Editing a helical minibinder against a DUF1801 protein

The starting design is a minibinder of 67 residues whose two helices lie against the DUF1801 domain-containing protein of Nocardia cyriacigeorgica, the second helix making most of the contact. Every structure and outcome here is computed, so the effects on binding, however believable, remain unmeasured predictions.

Target sequence: MTAKPTTVDTYIAGFPDDVRPVLNGLRATIRATLPDAEETIRYDIPTYRLHDHNVVHFAGWKHHISLYPVPEGDAELTRALARYQTGKGTLKFPLGEPIPEELIIRIVTLLAER

Starting binder: QRKERNKEIAELLFEIKSELSEEFYERLARLYENGEIDEEEFSELMDEFEEISEDFLDVIFYLEYND

Backbone model:
């Protein structure tokens, strides 16, 4: 059985070759948006922290990636997130579609401002 | 209601998820090793279990950030 990952590098390395670029792209987008955040693992998934709190998490799955948590925002943001929201705390982005980078940046920025 | 309580509950849920995942994998692997299920069945059941894992994470992160 494969050991649980302790770094984002080892986490992403556990995915198929066609998924790794998607995860690395998401990672790069988050790091560019939050250059001061600590990159670590919490709850067995990639986690970005500012000071003493978790800001954003992501995970890879067989057919999608997920981003946590769902940010609060105005009605325009809520509508933009609606197709991706599958629970009160989860946004899912299908691997069969381009990952919406501009929306990811907006989500991550809002989460960091809390 | 305090953010510290939600954090403790989220951490408890993660511990439960981790124990459930480990037990499920061990039992499923034994069925596969004994020839009771094949590789395709093993893969399908692991996929079904991932949906449960996602539901745990949904609740965990809702609790951590809903104050």
């Amino acid at each position: 059985m494969t050991a649980k990952p302790t770094t984002v590098d080892t986490y992403i390395a556990g995915f198929p070759d066609d998924v790794r670029p998607v995860l690395n792209g998401l990672r790069a987008t988050i790091r560019a948006t939050l250059p001061d955040a600590e990159e670590t693992i919490r709850y067995d998934i990639p986690t970005y922290r500012l000071h003493d709190h978790n800001v954003v998490h992501f995970a890879g799955w067989k057919h999608h990636i997920s981003l946590y948590p769902v940010p609060e925002g105005d009605a325009e943001l809520t509508r933009a997130l609606a197709r991706y929201q599958t629970g009160k705390g989860t946004l899912k982005f299908p691997l069969g579609e381009p990952i919406p980078e501009e929306l990811i940046i907006r989500i991550v920025t809002l989460l960091a401002e809390r | 209601q305090r953010k510290e309580r939600n954090k403790e509950i989220a951490e408890l849920l993660f511990e439960i998820k981790s124990e459930l995942s480990e037990e499920f994998y061990e039992r499923l692997a034994r069925l596969y090793e004994n020839g009771e299920i094949d590789e395709e069945e093993f893969s399908e059941l692991m996929d079904e279990f991932e949906e449960i894992s996602e539901d745990f994470l949904d609740v965990i992160f809702y609790l951590e950030y809903n104050d």

Along the second helix, the binder's Asp47 pairs with the target's Lys62, Glu54 pairs with Lys92, and Asp58 holds the target loop from Gly87 to Thr90. The binder's Leu57 and Phe61 rest on a largely aromatic patch of target, and its Tyr65 reaches the target's Pro69 and Arg114. From the first helix, Phe14 leans on the target's Tyr43 and Asp44. Each step edits the best design so far, called the parent, and is compared with it. Edits always name binder residues.

The first step is E54D. Glu54 packs on the target's Trp61, hydrogen-bonds to His64 and forms a salt bridge with Lys92. The edited design underperforms in silico and is set aside. Asp54 keeps those contacts and adds hydrogen bonds to the target's Ser66 and Tyr68, so the contacts do not explain the loss. More hydrogen bonds need not make a better design.

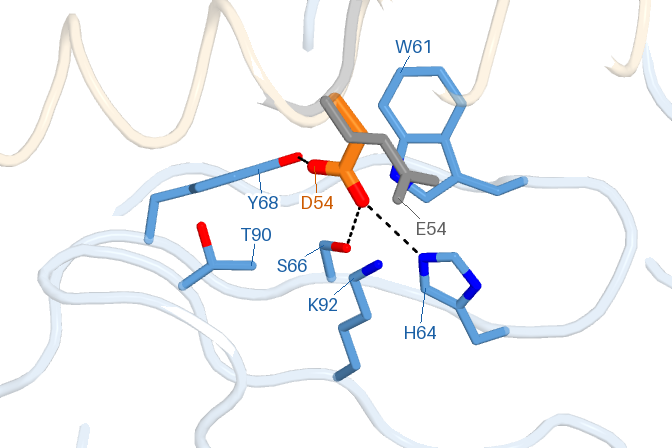
E54D, with the old side chain in gray, the new one in orange, and target residues including Trp61, His64 and Lys92 in blue. The close-ups each come from a single predicted structure, whose polar contacts are dashed; a bond that most other predictions lack is treated as absent in the text.

Step two combines S43K, E54K and D58S. Ser43 only grazes the target's Lys62, Glu54 pairs with Lys92, and Asp58 hydrogen-bonds to the target backbone at Lys88, Gly89 and Thr90. In silico, the trio underperforms the parent by a wide margin. Lys43 finds no lasting partner, Lys54 puts positive charge beside the target's Lys92, and Ser58 hardly reaches the loop. Repulsion and the lost backbone bonds are both likely costs, though their shares cannot be separated.

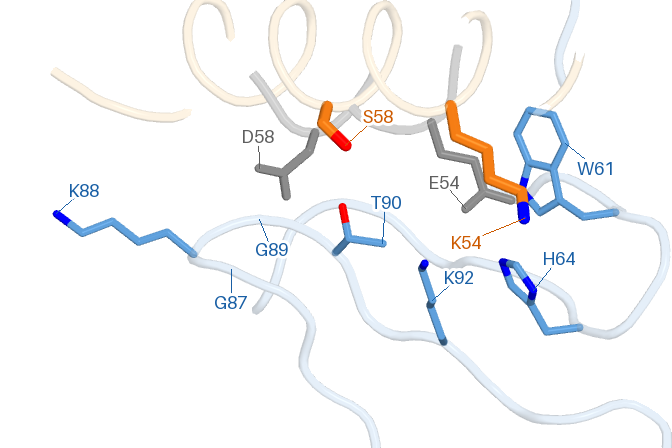
E54K and D58S, with the target's Trp61, His64, Lys92 and the loop from Gly87 to Thr90.

Next comes L57Y, at a leucine that packs on the target's Trp61 and Tyr68. This design outperforms in silico and becomes the parent. Tyr57 keeps both contacts, extends to the target's Tyr43 and Ile45, and hydrogen-bonds to the backbone of Tyr43. The ring probably covers this patch more fully, while its hydroxyl finds a polar partner that leucine cannot use.

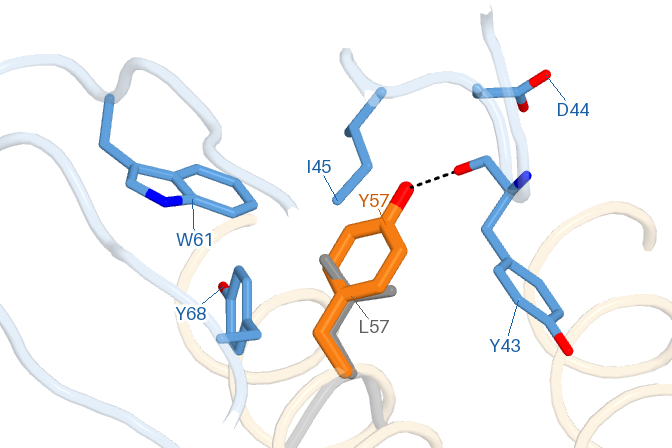
L57Y, with the target's Tyr43, Ile45, Trp61 and Tyr68.

Step four tries E54D with Tyr57 in place, Glu54 still touching the target's Trp61, His64 and Lys92. The result underperforms in silico, and the parent stands. Asp54 again adds bonds to the target's Ser66 and Tyr68, and the binder's Ser43 and Glu50 pick up the target's Lys62. As before, the contacts offer no reason for the decline.

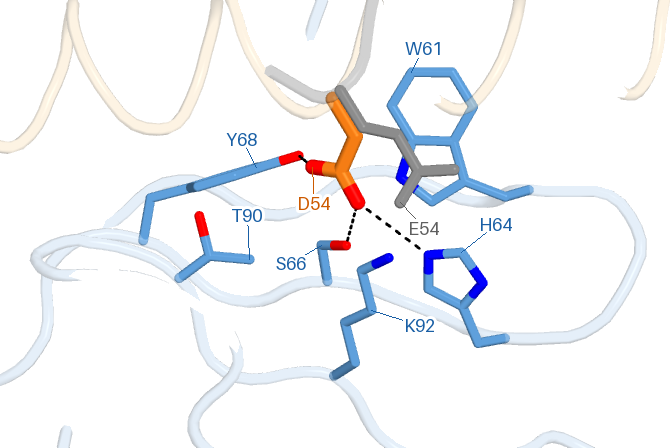
E54D, with the target's Trp61, His64, Ser66, Tyr68 and Lys92.

Step five makes A10Q, M46E and E54D. Ala10 brushes the target's Tyr43, Met46 has no regular partner, and Glu54 sits as before. Together they outperform the parent in silico, and all three are carried forward. Glu46 forms a salt bridge with the target's Lys62, while Gln10 still only brushes Tyr43. Asp54 makes its extra bonds and now packs on the target's Tyr68 and Lys92. Elsewhere, the binder's Ser43 and Asp47 gain bonds to Lys62 and His63 respectively, and its Glu64 loses one to Tyr43. Since E54D lost on its own, the new charge pair at Lys62 is a plausible source of the gain, but no variant isolates it.

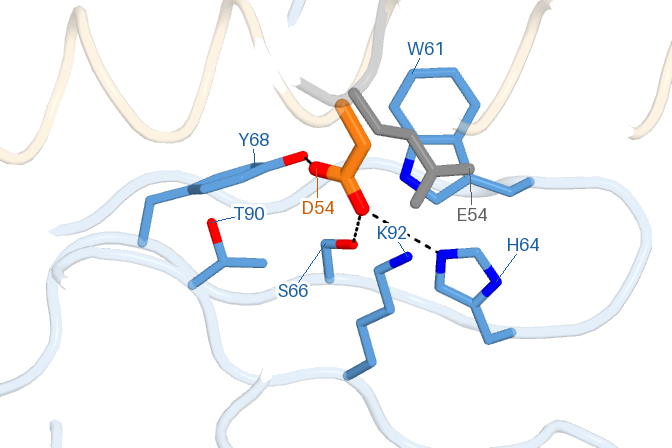
E54D, with the target's Trp61, His64, Ser66, Tyr68, Thr90 and Lys92.

In step six the edits are S18T, E36I and D67S. Ser18 lies at the fringe of the target's Lys4 and Asp44, Glu36 is in a loop off the interface, and Asp67 just reaches the target's Arg114. The combination outperforms in silico and is kept. Thr18 remains marginal, and neither Ile36 nor Ser67 holds the target. The binder's Tyr65 gains a hydrogen bond to Arg114, which may help, but the contacts say little about which edit matters.

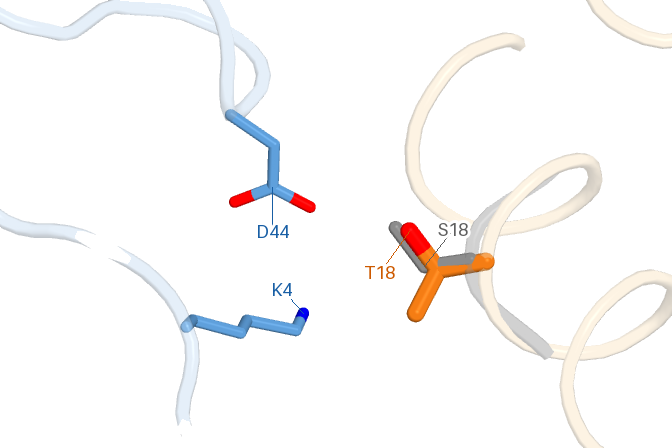
S18T, with the target's Lys4 and Asp44.

Step seven brings F14V, E64R and Y65S. Phe14 packs on the target's Tyr43 and Asp44, and Glu64 now hydrogen-bonds to Asn54 and His57. Tyr65 lies among the target's Pro69, Pro71, Glu72, Leu111 and Arg114. This design underperforms badly in silico and is dropped. Val14 reaches only Tyr43, Arg64 trades its hydrogen bonds for a place on Pro69 near the like-charged Arg114, and Ser65 lets go of the target. Losing the tyrosine's broad footprint is probably costly, although each edit gives something up.

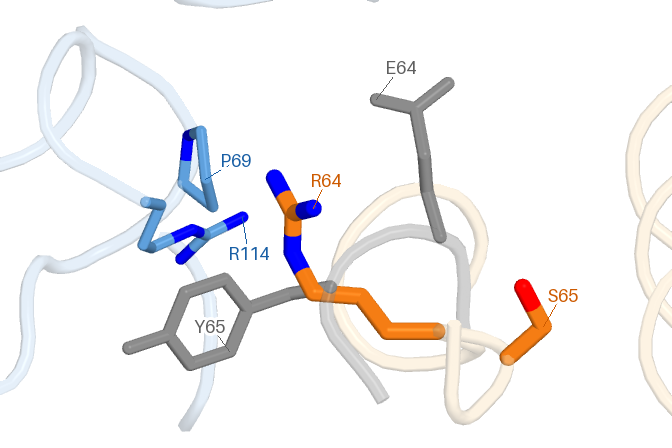
Y65S and E64R, with the old binder laid onto the new pose, beside the target's Pro69 and Arg114.

F14Y, E51D and Y57K make up step eight. Phe14 rests on the target's Tyr43 and Asp44, Glu51 pairs with Lys92, and Tyr57 spans the aromatic patch. The parent stays, as the variant underperforms it heavily in silico. Tyr14 adds hydrogen bonds to the target's Lys4 and Asp44, and Asp51 keeps the salt bridge. Lys57, however, touches only Ile45 and Tyr68, and the binder's Glu46 loses its pairing with Lys62, among other polar contacts. Given the earlier gain from L57Y, replacing that ring with a flexible, charged chain is the likeliest cause.

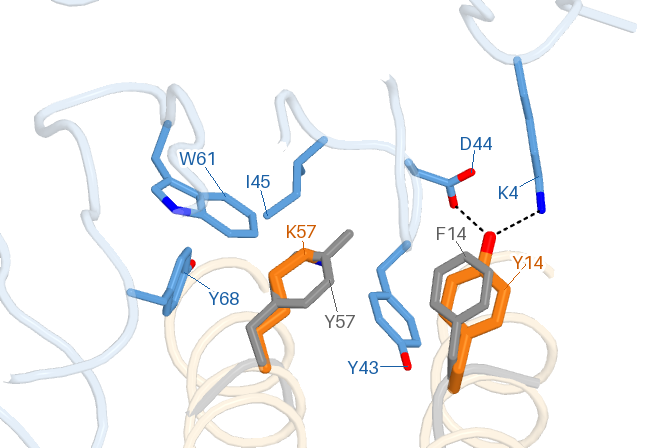
Y57K and F14Y, with the target's Lys4, Tyr43, Asp44, Ile45, Trp61 and Tyr68.

Step nine is Y32L, at a first-helix position with no lasting target contact. In silico it comes out about level with the parent, which is retained. Leu32 does not engage the target either, so the interface seems indifferent to this swap.

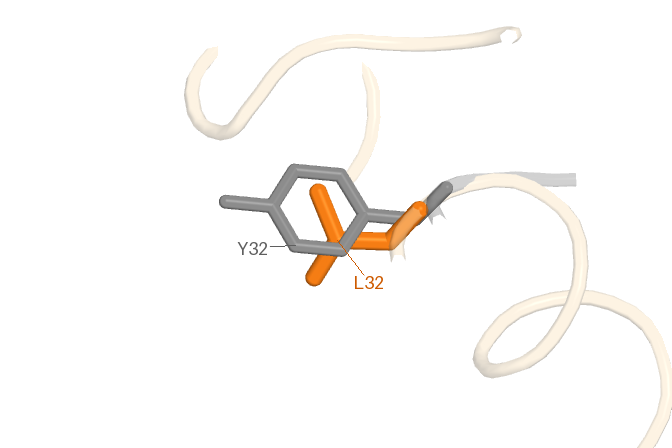
Y32L, with no target residue near enough to be drawn.

Step ten joins F14Y, I60L and Y65F. Phe14 and Ile60 both pack on the target's Tyr43, with Phe14 also on Asp44, while Tyr65 combines wide packing with bonds to Arg114 and the Glu72 backbone. Conservative as the edits are, they underperform sharply in silico and are discarded. Tyr14 adds a bond to Asp44 and Leu60 stays on Tyr43, but Phe65 keeps only packing on Pro69 and Arg114. The missing hydroxyl may be what anchors that ring. Still, F14Y has now appeared in two large losses and cannot be cleared.

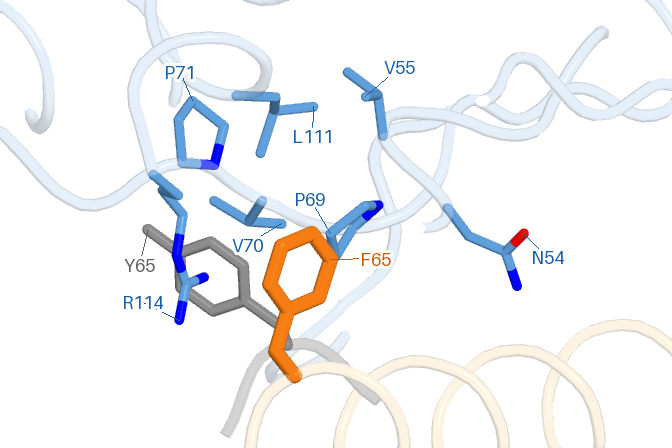
Y65F, with target residues including Pro69, Pro71, Leu111 and Arg114.

Step eleven makes Q1S, A29D and F56I, at positions that have no regular contact with the target. The new design outperforms in silico and takes over as parent. The replacements make no lasting contact either, which leaves the gain unexplained. An effect on the binder's own fold is possible.

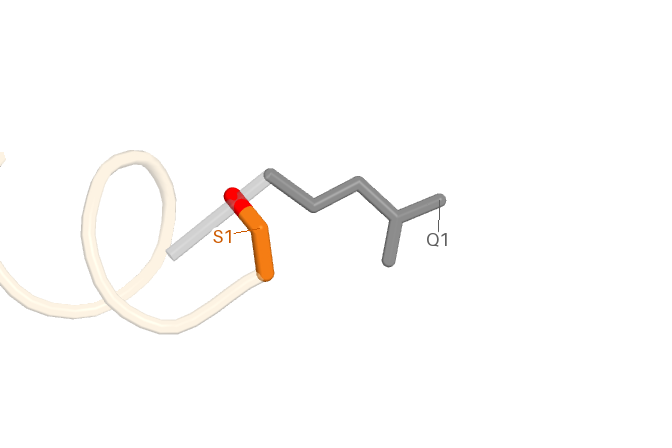
Q1S, with no target residue within drawing range.

E22D, E50A and D54R follow in step twelve. Glu22 skims the target's Lys4, and Glu50 packs on Trp61 and Lys62 and bonds to the latter's backbone. Asp54 hydrogen-bonds to the target's Trp61, His64, Ser66 and Tyr68 while pairing with Lys92. The set underperforms greatly in silico, leaving the parent unchanged. Asp22 is out of contact, Ala50 keeps only Trp61, and Arg54 merely packs on Trp61 and His64. As with Lys54 earlier, a long cation seems a poor substitute for an acid beside the target's Lys92, though the lost hold on Lys62 may contribute.

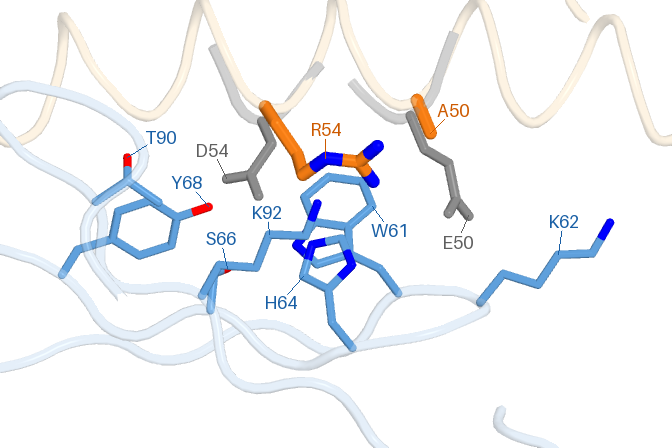
D54R and E50A, with target residues including Trp61, Lys62, His64, Tyr68 and Lys92.

Step thirteen is F14L, replacing the ring that lies on the target's Tyr43 and Asp44. It underperforms in silico, so Phe14 stays. Like valine before it, Leu14 touches Tyr43 but misses Asp44, and a new bond from the binder's Thr18 to the target's Lys4 does not compensate. A flat ring probably covers this loop better than a smaller branched chain.

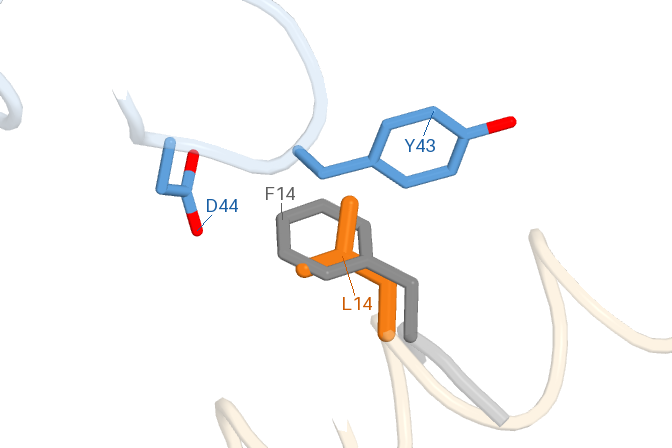
F14L, with the target's Tyr43 and Asp44.

Step fourteen applies F61L, E64I and Y65M. Phe61 sits among the target's Tyr43, Ile45, His57 and Tyr68, Glu64 bonds to Asn54 and His57, and Tyr65 occupies its site around Pro69. In silico the design underperforms by a long way and is not kept. Leu61 no longer reaches Ile45, Ile64 and Met65 both disengage, and the binder's Asp58 loses part of its hold on the target loop. Hydrophobicity alone seems insufficient here, where shape and polar groups probably hold the helix end in place.

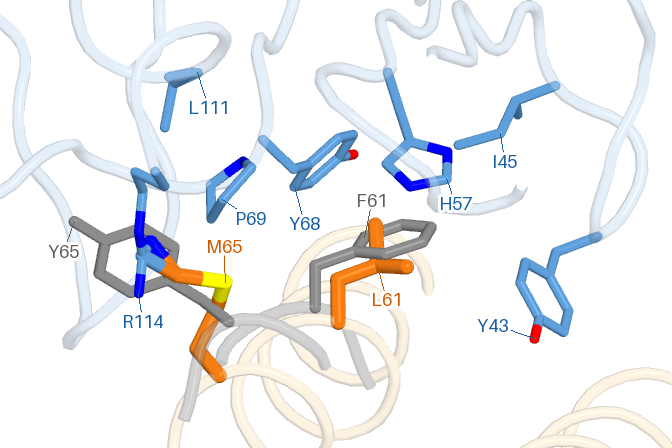
F61L and Y65M, with the target's Tyr43, Ile45, His57, Tyr68, Pro69, Leu111 and Arg114.

In step fifteen the edits are D54W, D58Y and Y65R. Asp54 has its polar network around the target's Lys92, Asp58 bonds to the loop from Lys88 to Thr90, and Tyr65 lies between Pro69 and Arg114. The outcome is a design that underperforms severely in silico and is rejected. Trp54 and Tyr58 find surfaces to pack on but give up the aspartates' side-chain bonds. Arg65 pairs with the target's Glu72, yet also sits close to the positive Arg114. Added bulk apparently cannot stand in for carboxylates that accept hydrogen bonds, though Y65R may share the blame.

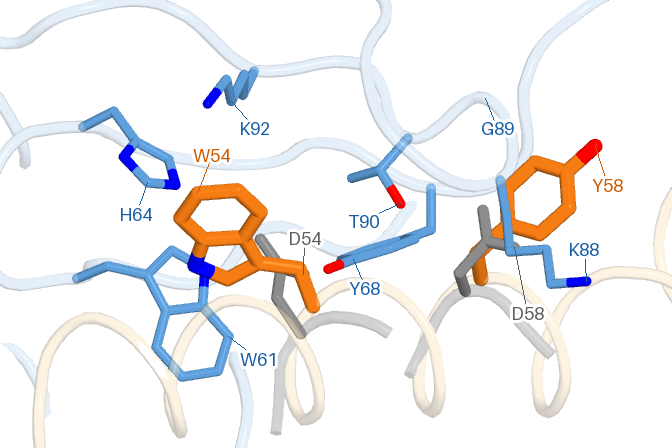
D54W and D58Y, with target residues including Trp61, His64, Tyr68, Lys88, Thr90 and Lys92.

Step sixteen combines D54N, F61M and Y62N. Asp54 pairs with the target's Lys92 amid its hydrogen bonds, Phe61 packs from Tyr43 and Ile45 across to His57 and Tyr68, and Tyr62 rests on Lys88. These edits underperform by a large margin in silico, and the parent holds. Asn54 loses the salt bridge and bonds only to Trp61, Met61 misses Ile45, and Asn62 stays on Lys88. Because asparagine is close to aspartate in size, its lost contacts suggest that charge matters at 54, although the three edits are not separated.

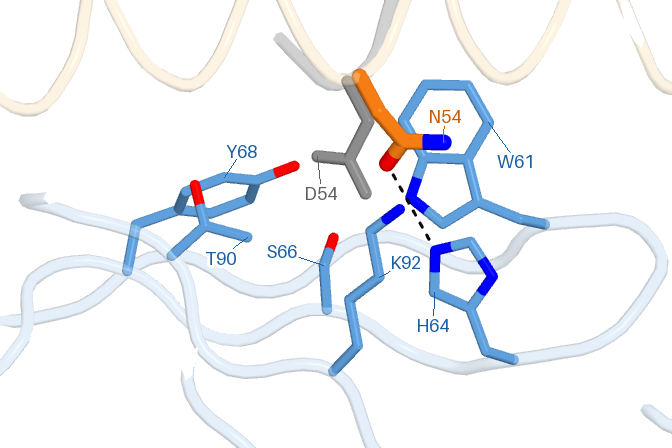
D54N, with the target's Trp61, His64, Ser66, Tyr68, Thr90 and Lys92.

The best design is therefore the one from step eleven, which far outperforms the start in silico and has a confidently predicted interface. It carries Q1S, A10Q, S18T, A29D, E36I, M46E, E54D, F56I, L57Y and D67S.

Final binder: SRKERNKEIQELLFEIKTELSEEFYERLDRLYENGIIDEEEFSELEDEFEEISDDIYDVIFYLEYNS

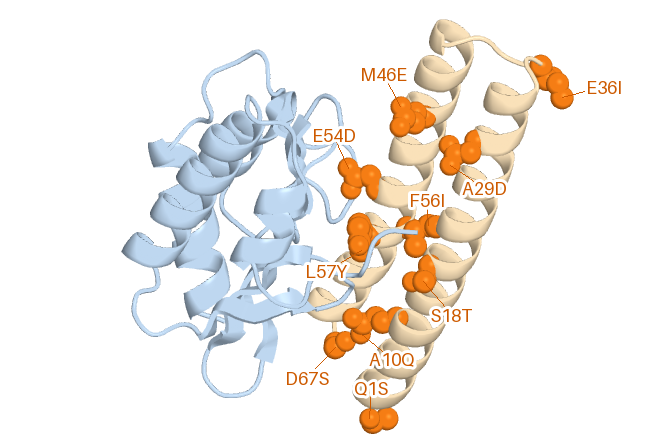
The final complex, with the target in pale blue, the binder in pale orange, and side chains that differ from the start as orange spheres.

For this target, the predictions favor a helix that presents acids followed by aromatic rings. Acids at binder positions 46, 47 and 50 surround the target's Lys62. An acid at 54 pairs with Lys92, with glutamate preferred when that position alone is varied, although aspartate serves in the best design. Asp58 binds the backbone from Lys88 to Thr90, and Glu64 meets the target's Asn54 and His57.

Among the rings, single edits support tyrosine at binder position 57, on the target's Ile45, Trp61 and Tyr68, and phenylalanine at 14, on its Tyr43 and Asp44. Combined edits point less directly to phenylalanine at 61 in the aromatic patch and tyrosine at 65 near the target's Pro69 and Arg114. The predictions argue against placing positive charge beside the target's Lys92 or Arg114, replacing the acids at 54 and 58 with neutral or bulky side chains, and trading these rings for smaller or more flexible ones.